User: The target is a transmembrane protein from Paramecium.

Target sequence: MINQYIEIIQQLRLIKIEQLLLQKLIYKLANQLRHFQEFRMLKKFNKQTTRIIQSCTQQIKENSLQGPEVIEQIEKTQSFLLTLSYIITGNIKRKLLIQFQLLTFGAISRIQACFDHIKNIINQMEQGKTSTNPQIIS

Starting minibinder: MKDFDDLSQDQKFSLFSQVDSIAESYQELKNHGDGKHKKDVIKALKKLIKIFEPYAKKSGNEILKFTVKVLKEMLKELQ

Computed backbone of the complex, before any changes:
Amino acid sequence: MINQYIEIIQQLRLIKIEQLLLQKLIYKLANQLRHFQEFRMLKKFNKQTTRIIQSCTQQIKENSLQGPEVIEQIEKTQSFLLTLSYIITGNIKRKLLIQFQLLTFGAISRIQACFDHIKNIINQMEQGKTSTNPQIIS
Amino acid sequence: MKDFDDLSQDQKFSLFSQVDSIAESYQELKNHGDGKHKKDVIKALKKLIKIFEPYAKKSGNEILKFTVKVLKEMLKELQ
């Protein structure tokens, strides 16, 4: 369990690094293309991601990780990332700065991989609880 | 062929590092103009499209489809 918590914290740090990169890239795209939709979805993603990082870190400190609830929050945040991807892709005629579109997809993909890894760790921990908690009866 | 989602985190990061490298090379090419680097970037783009396209076709991961779409547009712009 402690090794699993350490690994979750490491993934949250990677998410934070990629979140900051994504923010920089979206600001560059939005400023050059004068689009507000990217900013609004980025704000929602940033707010939710910050909330996950803070609450998950605090729950780990308290040894009270709420696995199913964290997974649900992660999946909502992953949906925001996918929506952001659609917004970025939605006008291929915006050929200017297409290299930054690729960089944003890289950052988004790495964040999604980190969230998937955290979900896998949490699922393993929940399976361990089922095996060691006889109160869970059909 | 394995699904993209079955790749390790390290393998996924490695693939998208190659995409990042191409995006940066494309930006350098646009800043400095034509030359031998343009041919190298085109070759690398074709290689990455060949790697990613099977993953994008097989996977439900929409970001892979977007990545291939932009790589193809980037290649079109250079040709």
């Amino acid at each position: 369990m402690i090794n699993q918590y350490i690994e979750i914290i490491q993934q949250l740090r990677l998410i934070k690094i990629e979140q900051l990169l994504l923010q920089k890239l979206i600001y560059k795209l939005a400023n050059q293309l004068r689009h507000f939709q990217e900013f609004r979805m980025l704000k929602k993603f940033n707010k939710q991601t910050t909330r996950i990082i803070q609450s998950c870190t605090q729950q780990i400190k308290e040894n009270s990780l709420q696995g199913p609830e964290v997974i649900e929050q992660i999946e909502k945040t992953q949906s925001f990332l996918l929506t952001l991807s659609y917004i970025i892709t939605g006008n291929i005629k915006r050929k200017l700065l297409i290299q930054f579109q690729l960089l944003t997809f890289g950052a988004i993909s790495r964040i999604q991989a980190c969230f998937d890894h955290i979900k896998n760790i949490i699922n393993q921990m929940e399976q361990g609880k089922t095996s060691t908690n006889p109160q869970i009866i059909s | 062929m394995k699904d993209f989602d079955d790749l390790s985190q390290d393998q996924k990061f490695s693939l998208f590092s190659q995409v990042d490298s191409i995006a940066e090379s494309y930006q350098e090419l646009k800043n400095h103009g034509d030359g031998k680097h343009k041919k190298d970037v085109i070759k690398a783009l074709k290689k990455l499209i060949k790697i990613f396209e099977p993953y994008a076709k097989k996977s439900g991961n929409e970001i892979l489809k977007f990545t291939v779409k932009v790589l193809k547009e980037m290649l079109k712009e250079l040709q």

Reply: All structures and binding effects discussed here are computed, not measured.

User: The first trial is V70A, in binder helix 3, where valine rests against target I98, L102 and F105. Is the variant predicted to retain less affinity than the starting design?

Reply: Yes, far less. It has no reliable bound pose. Alanine probably leaves this hydrophobic patch underfilled, and the starting design remains the parent sequence.

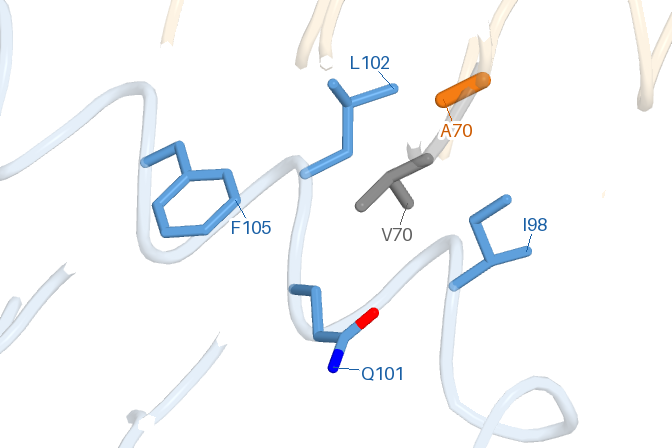
V70A, with the old side chain gray, the new one orange, and target I98, L102 and F105 blue. These views use one predicted model apiece and draw its polar contacts as dashes; the text goes by what most predictions agree on, which may be fewer bonds.

User: Next come F13I and F16W in helix 1, with E77D in helix 3. F13 touches target R110 and C114, F16 meets target G106 and S109, and E77 forms a salt bridge with target K95. Is predicted binding worse or better?

Reply: Much worse. The binder cannot be placed with confidence, so contacts cannot show which mutation is responsible.

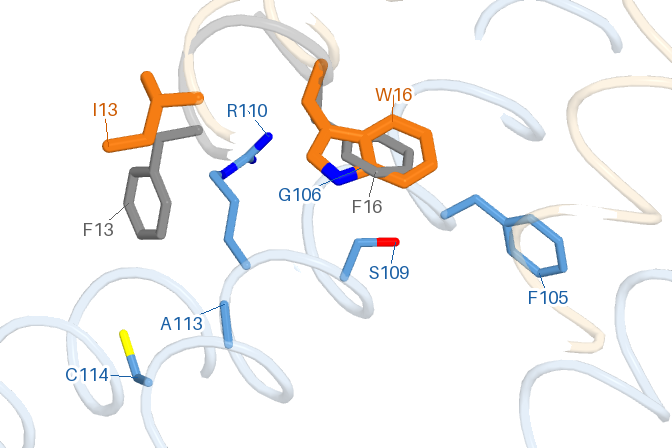
F16W and F13I beside target G106, S109, R110 and C114.

User: Binder E24 has no stable partner, I63 touches target I108, and F66 lies against target S85, Y86, T89 and F105. Is predicted binding lost with E24N, I63V and F66M?

Reply: No, it's gained. N24 grazes target L103, V63 shifts to target F105, and M66 keeps the phenylalanine's partners, while binder E77 stops packing against target K95. Slimmer side chains may seat helix 3 better, though no mutation can be credited alone. All three enter the parent sequence.

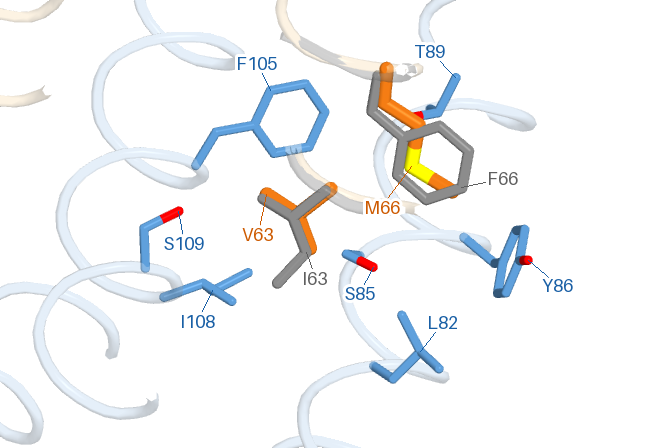
F66M and I63V beside target Y86, T89, F105 and I108.

User: Binder A23, in helix 1, nestles among target Q99, L102 and L103. Briefly: A23K and predicted binding?

Reply: Impairs it severely. No convincing pose emerges, probably because a long, charged lysine cannot fit this snug, largely nonpolar spot.

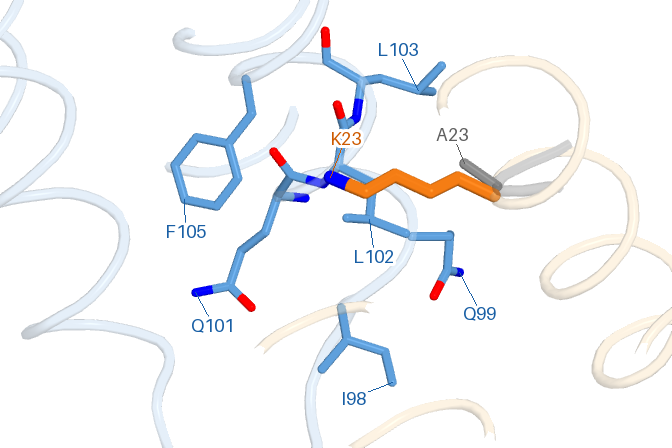
A23K laid onto the parent sequence's pose, near target Q99, L102 and L103.

User: Is F16W alone, at the position touching target G106 and S109, worth pursuing for binding?

Reply: Yes, it is predicted to bind better. W16 keeps both partners and reaches target F105. Its broader ring plausibly covers more of the surface that glycine leaves open. Binder F13 loses target C114, and binder M66 loses target S85 and Y86, but F16W joins the parent sequence.

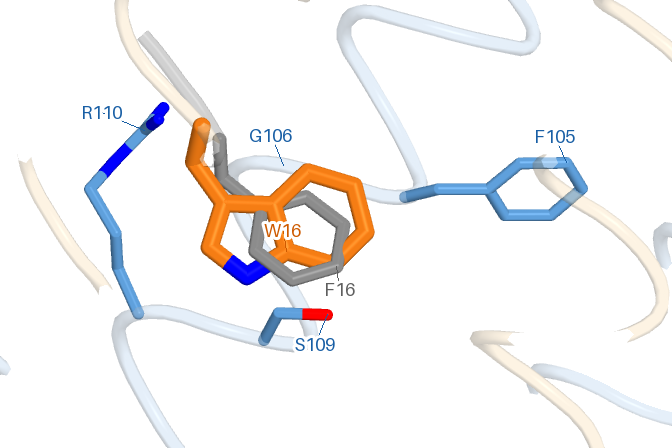
F16W beside target F105, G106 and S109.

User: Binder K30 brushes target Q99, and E62 leans on target Y86. Is the variant with K30H and E62I expected to retain less affinity than the parent sequence?

Reply: No, about the same. I62 keeps target Y86 and adds T89, H30 has no lasting contact, and binder Q27 loses its hydrogen bond to target Q99. Gains and losses may cancel. Neither mutation is kept.

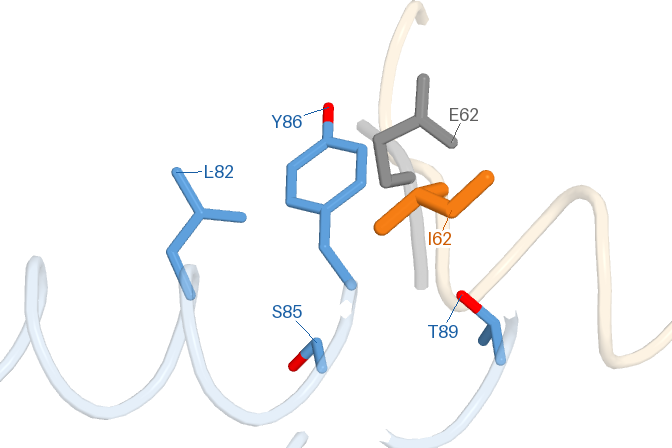
E62I beside target Y86 and T89.

User: Binder F13 now touches target R110, and E62 still meets target Y86. Is modelled binding worse or better with F13H and E62P?

Reply: Far worse. H13 keeps target R110 and P62 touches target L82 and Y86, but binder Y26 and L71 lose target Q99 and L102, respectively. Proline may disturb helix 3, or histidine may be too polar to replace phenylalanine.

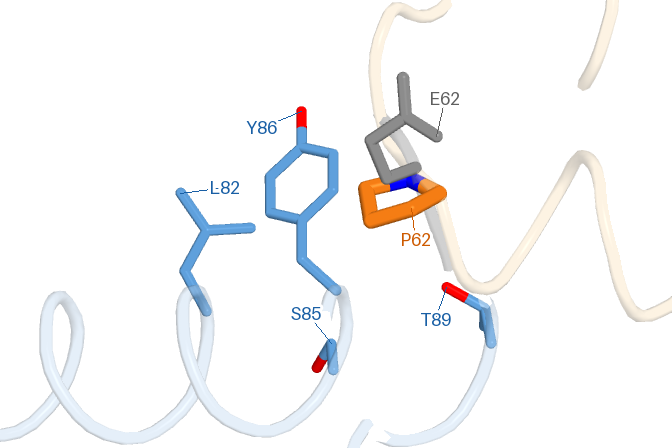
E62P beside target L82 and Y86.

User: Is predicted binding lost with F13A alone, which replaces the ring lying against target R110?

Reply: Yes, it declines sharply. A13 makes no consistent contact, suggesting that a methyl group cannot reach the arginine surface the ring covers.

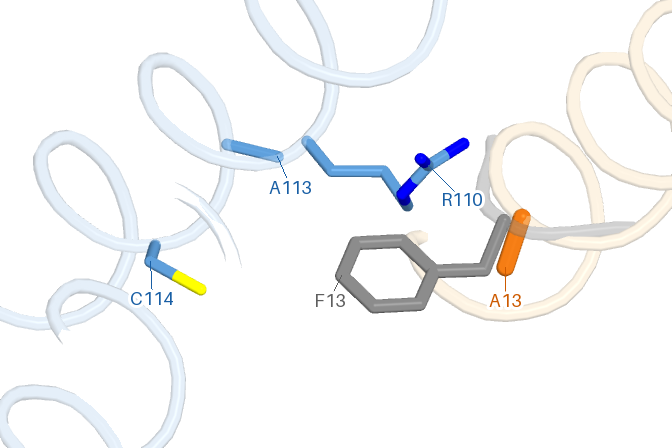
F13A beside target R110, A113 and C114.

User: In helix 1, Q9 hydrogen-bonds to target Q11 and touches H117, while W16 covers target F105, G106 and S109. Briefly: Q9S plus W16F and predicted binding?

Reply: Impairs it. S9 keeps target H117 and hydrogen-bonds to the backbone of target A113. F16 gains a backbone hydrogen bond to target R110 but loses F105, while binder F13 picks up target L14 and C114. Given the earlier gain from F16W alone, its reversal probably contributes.

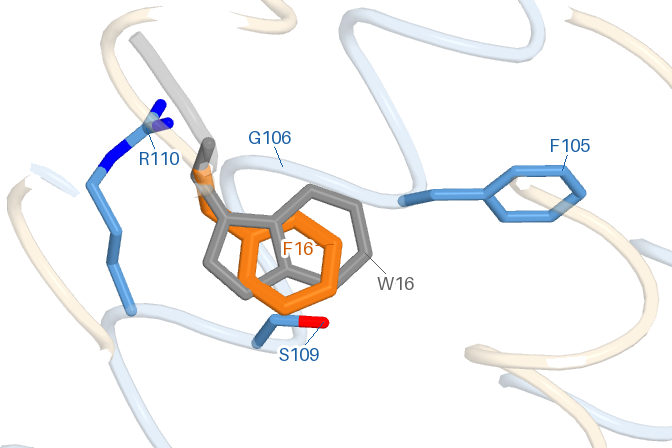
W16F beside target F105, G106, S109 and R110.

User: Further along helix 1, Y26 touches target I98 and Q99, and Q27 hydrogen-bonds to that glutamine. Are Y26W and Q27M, with W16F again, worth pursuing for binding?

Reply: No, the variant is predicted to bind far worse. F16 loses target F105, W26 keeps only target I98, and M27 touches target Q99 without the hydrogen bond. New contacts from binder K12 and F13 around target A113 apparently fail to compensate. Each mutation's share is unclear.

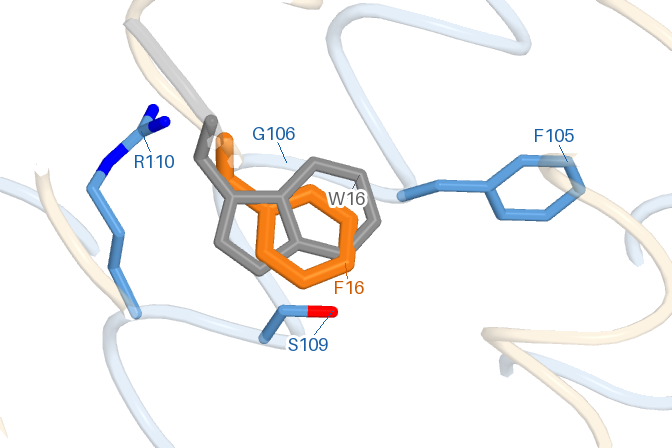
W16F near target F105, G106 and S109.

User: In helix 3, K69 has no settled contact and L71 touches target L102. Do K69A and L71M leave less predicted affinity than the parent sequence has?

Reply: No, the variant holds more. A69 meets target R94, M71 keeps target L102, and binder F13 regains target C114. Removing a positive charge near arginine may ease repulsion, and flexible methionine may fit better, but the effects aren't separated. Both mutations enter the parent sequence.

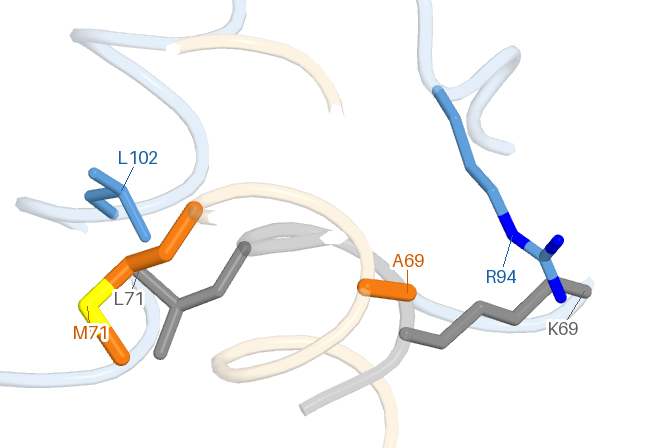
L71M and K69A beside target R94 and L102.

User: Binder D20 touches target L103 and forms a salt bridge with R110, while binder Y26 lies on target I98 and Q99. Is computed binding worse or better with D20I and Y26T?

Reply: Much worse. There is no dependable pose. Isoleucine cannot form a salt bridge and threonine lacks tyrosine's reach, so either could be responsible.

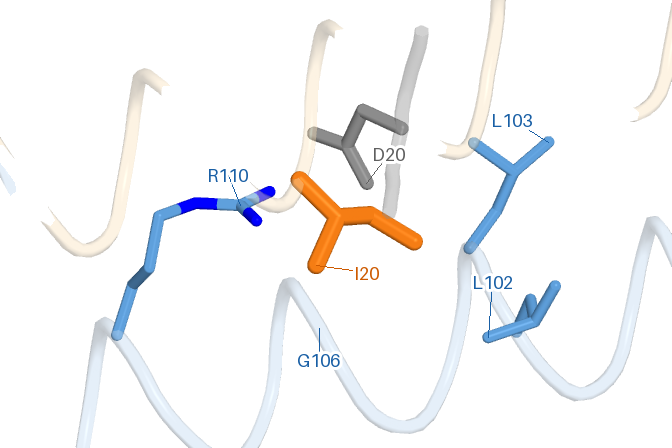
D20I beside target L103 and R110.

User: Binder F13 sits against target R110 and C114. Is predicted binding lost with F13V?

Reply: Yes, it falls steeply. V13 holds no stable contact, although binder Q9 gains target A113 and binder W16 gains target R110. Hydrophobicity without the ring's reach seems insufficient.

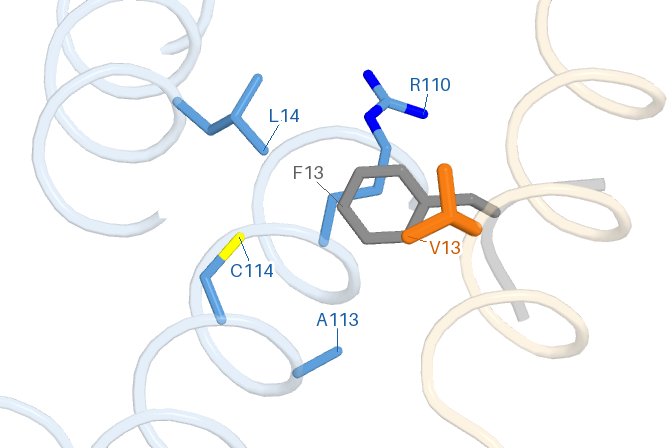
F13V beside target L14, R110 and C114.

User: Binder W16 covers target F105 and G106 and now hydrogen-bonds to S109. Binder M66 touches target T89, R94 and F105, and binder V70 meets target I98 and L102. Briefly: W16F, M66L and V70A, and predicted binding?

Reply: They impair it. F16 loses target F105 and the hydrogen bond. L66 trades target R94 for S85 and Y86, A70 keeps its partners, and binder E62 gains a hydrogen bond to target Y86. Earlier single mutations point to W16F and V70A as likely costs, leaving M66L's effect uncertain.

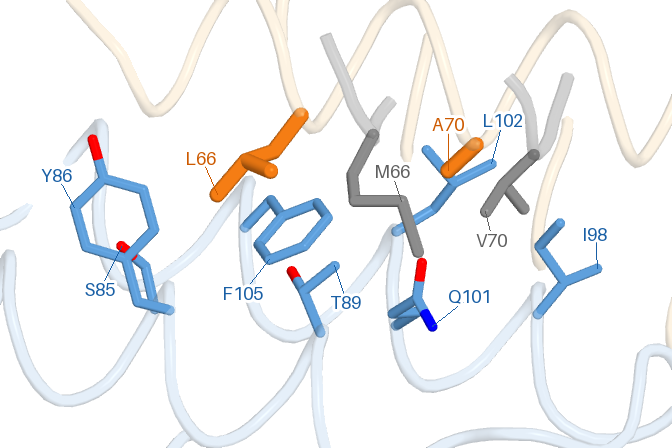
M66L and V70A beside target Y86, T89, I98, L102 and F105.

User: Binder A23 faces target Q99, L102 and L103, Q27 hydrogen-bonds to target Q99, and E73 touches target K95. Is a variant with A23I, Q27W and E73L worth pursuing for binding?

Reply: No, it is expected to bind far worse. No trustworthy pose appears. Crowding at binder position 23 would agree with the A23K result, though the other mutations may also matter.

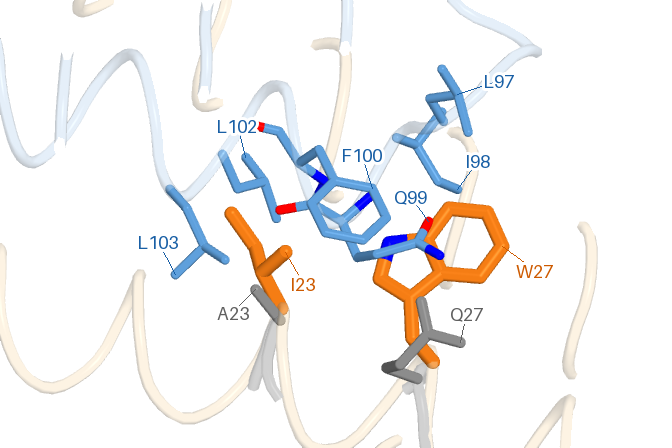
Q27W and A23I laid onto the parent sequence's pose, near target Q99, F100, L102 and L103.

User: F13R puts arginine where the ring meets target R110 and C114. Does this variant retain less predicted affinity than the parent sequence?

Reply: Yes, much less. R13 only skims target L14, and binder W16 loses target F105. As with alanine and valine, the ring's packing is gone, and repulsion from target R110 may add to the cost.

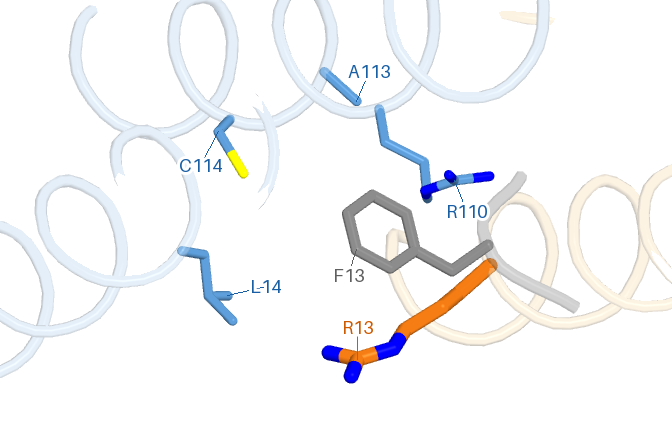
F13R beside target L14, R110 and C114.

User: In helix 3, M74 lies against target I98, Q99 and L102. Is predicted binding worse or better with M74W plus F13D, at the site facing target R110 and C114?

Reply: Far worse. The binder's placement becomes uncertain. Losing F13 is probably damaging enough by itself, so this says little about tryptophan at position 74.

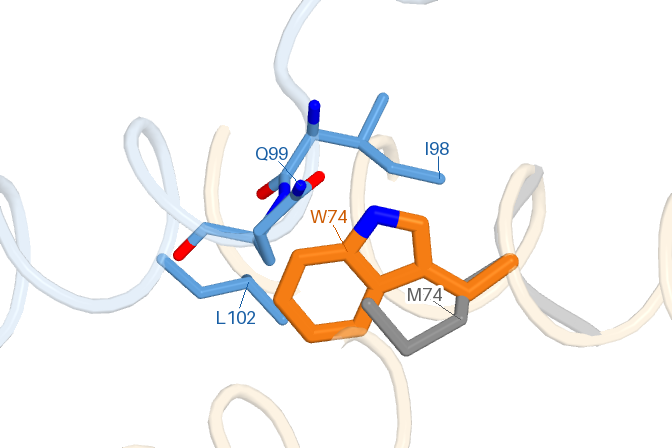
M74W laid onto the parent sequence's pose, near target I98, Q99 and L102.

User: Is predicted binding lost with Q27R, which replaces the glutamine hydrogen-bonded to target Q99?

Reply: Yes, it declines. R27 touches target Q99 and F100 but lacks the hydrogen bond. Glutamine's shorter amide side chain probably suits that pairing better.

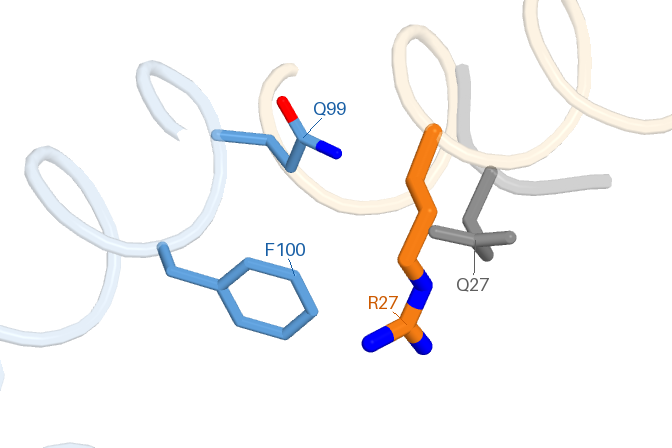
Q27R beside target Q99 and F100.

User: Binder Y26 touches target I98 and Q99, V63 meets target F105, and M66 spans target T89, R94 and F105. Briefly: Y26S, V63T and M66H, and predicted binding?

Reply: They impair it. S26 loses touch with the target. T63 and H66 keep their partners and add hydrogen bonds to target S85 and Q101, respectively. Target Q99 switches its hydrogen bond from binder Q27 to N24 and loses binder M74, while binder A23 loses target L103. The new polar bonds seem not to repay the lost packing, though no single mutation can be blamed.

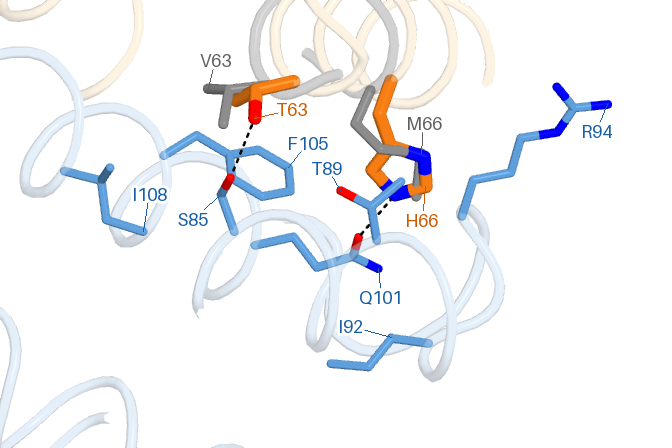
M66H and V63T beside target S85, T89, R94, Q101 and F105.

User: Which design is best overall?

Reply: The one carrying F16W, E24N, I63V, F66M, K69A and L71M. It is predicted to bind far better than the start, with a confidently modelled interface.

Its sequence: MKDFDDLSQDQKFSLWSQVDSIANSYQELKNHGDGKHKKDVIKALKKLIKIFEPYAKKSGNEVLKMTVAVMKEMLKELQ

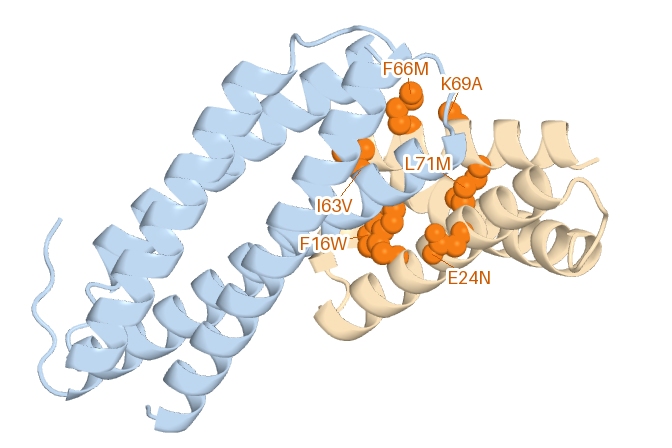
The final complex, with the target pale blue, the binder pale orange, and side chains that differ from the start as orange spheres.

User: What does this target want from a binder?

Reply: The predictions favor two helices covering the target's largely nonpolar stretch from I98 to C114. On helix 1, they favor phenylalanine at 13 against target R110 and C114, tryptophan at 16 over target F105, G106 and S109, a small alanine at 23, and glutamine at 27 to hydrogen-bond with target Q99. Binder D20's salt bridge and Y26's ring also look useful, though neither is tested alone.

On helix 3, they favor valine over alanine at 70, with M74 beside it on target I98 and L102. Binder V63, M66, A69 and M71 complete a nonpolar face, but their support comes from combined mutations.

The predictions argue against replacing binder F13, putting a long charged residue at 23, shrinking 16 or 70, or trading close packing for extra polar contacts.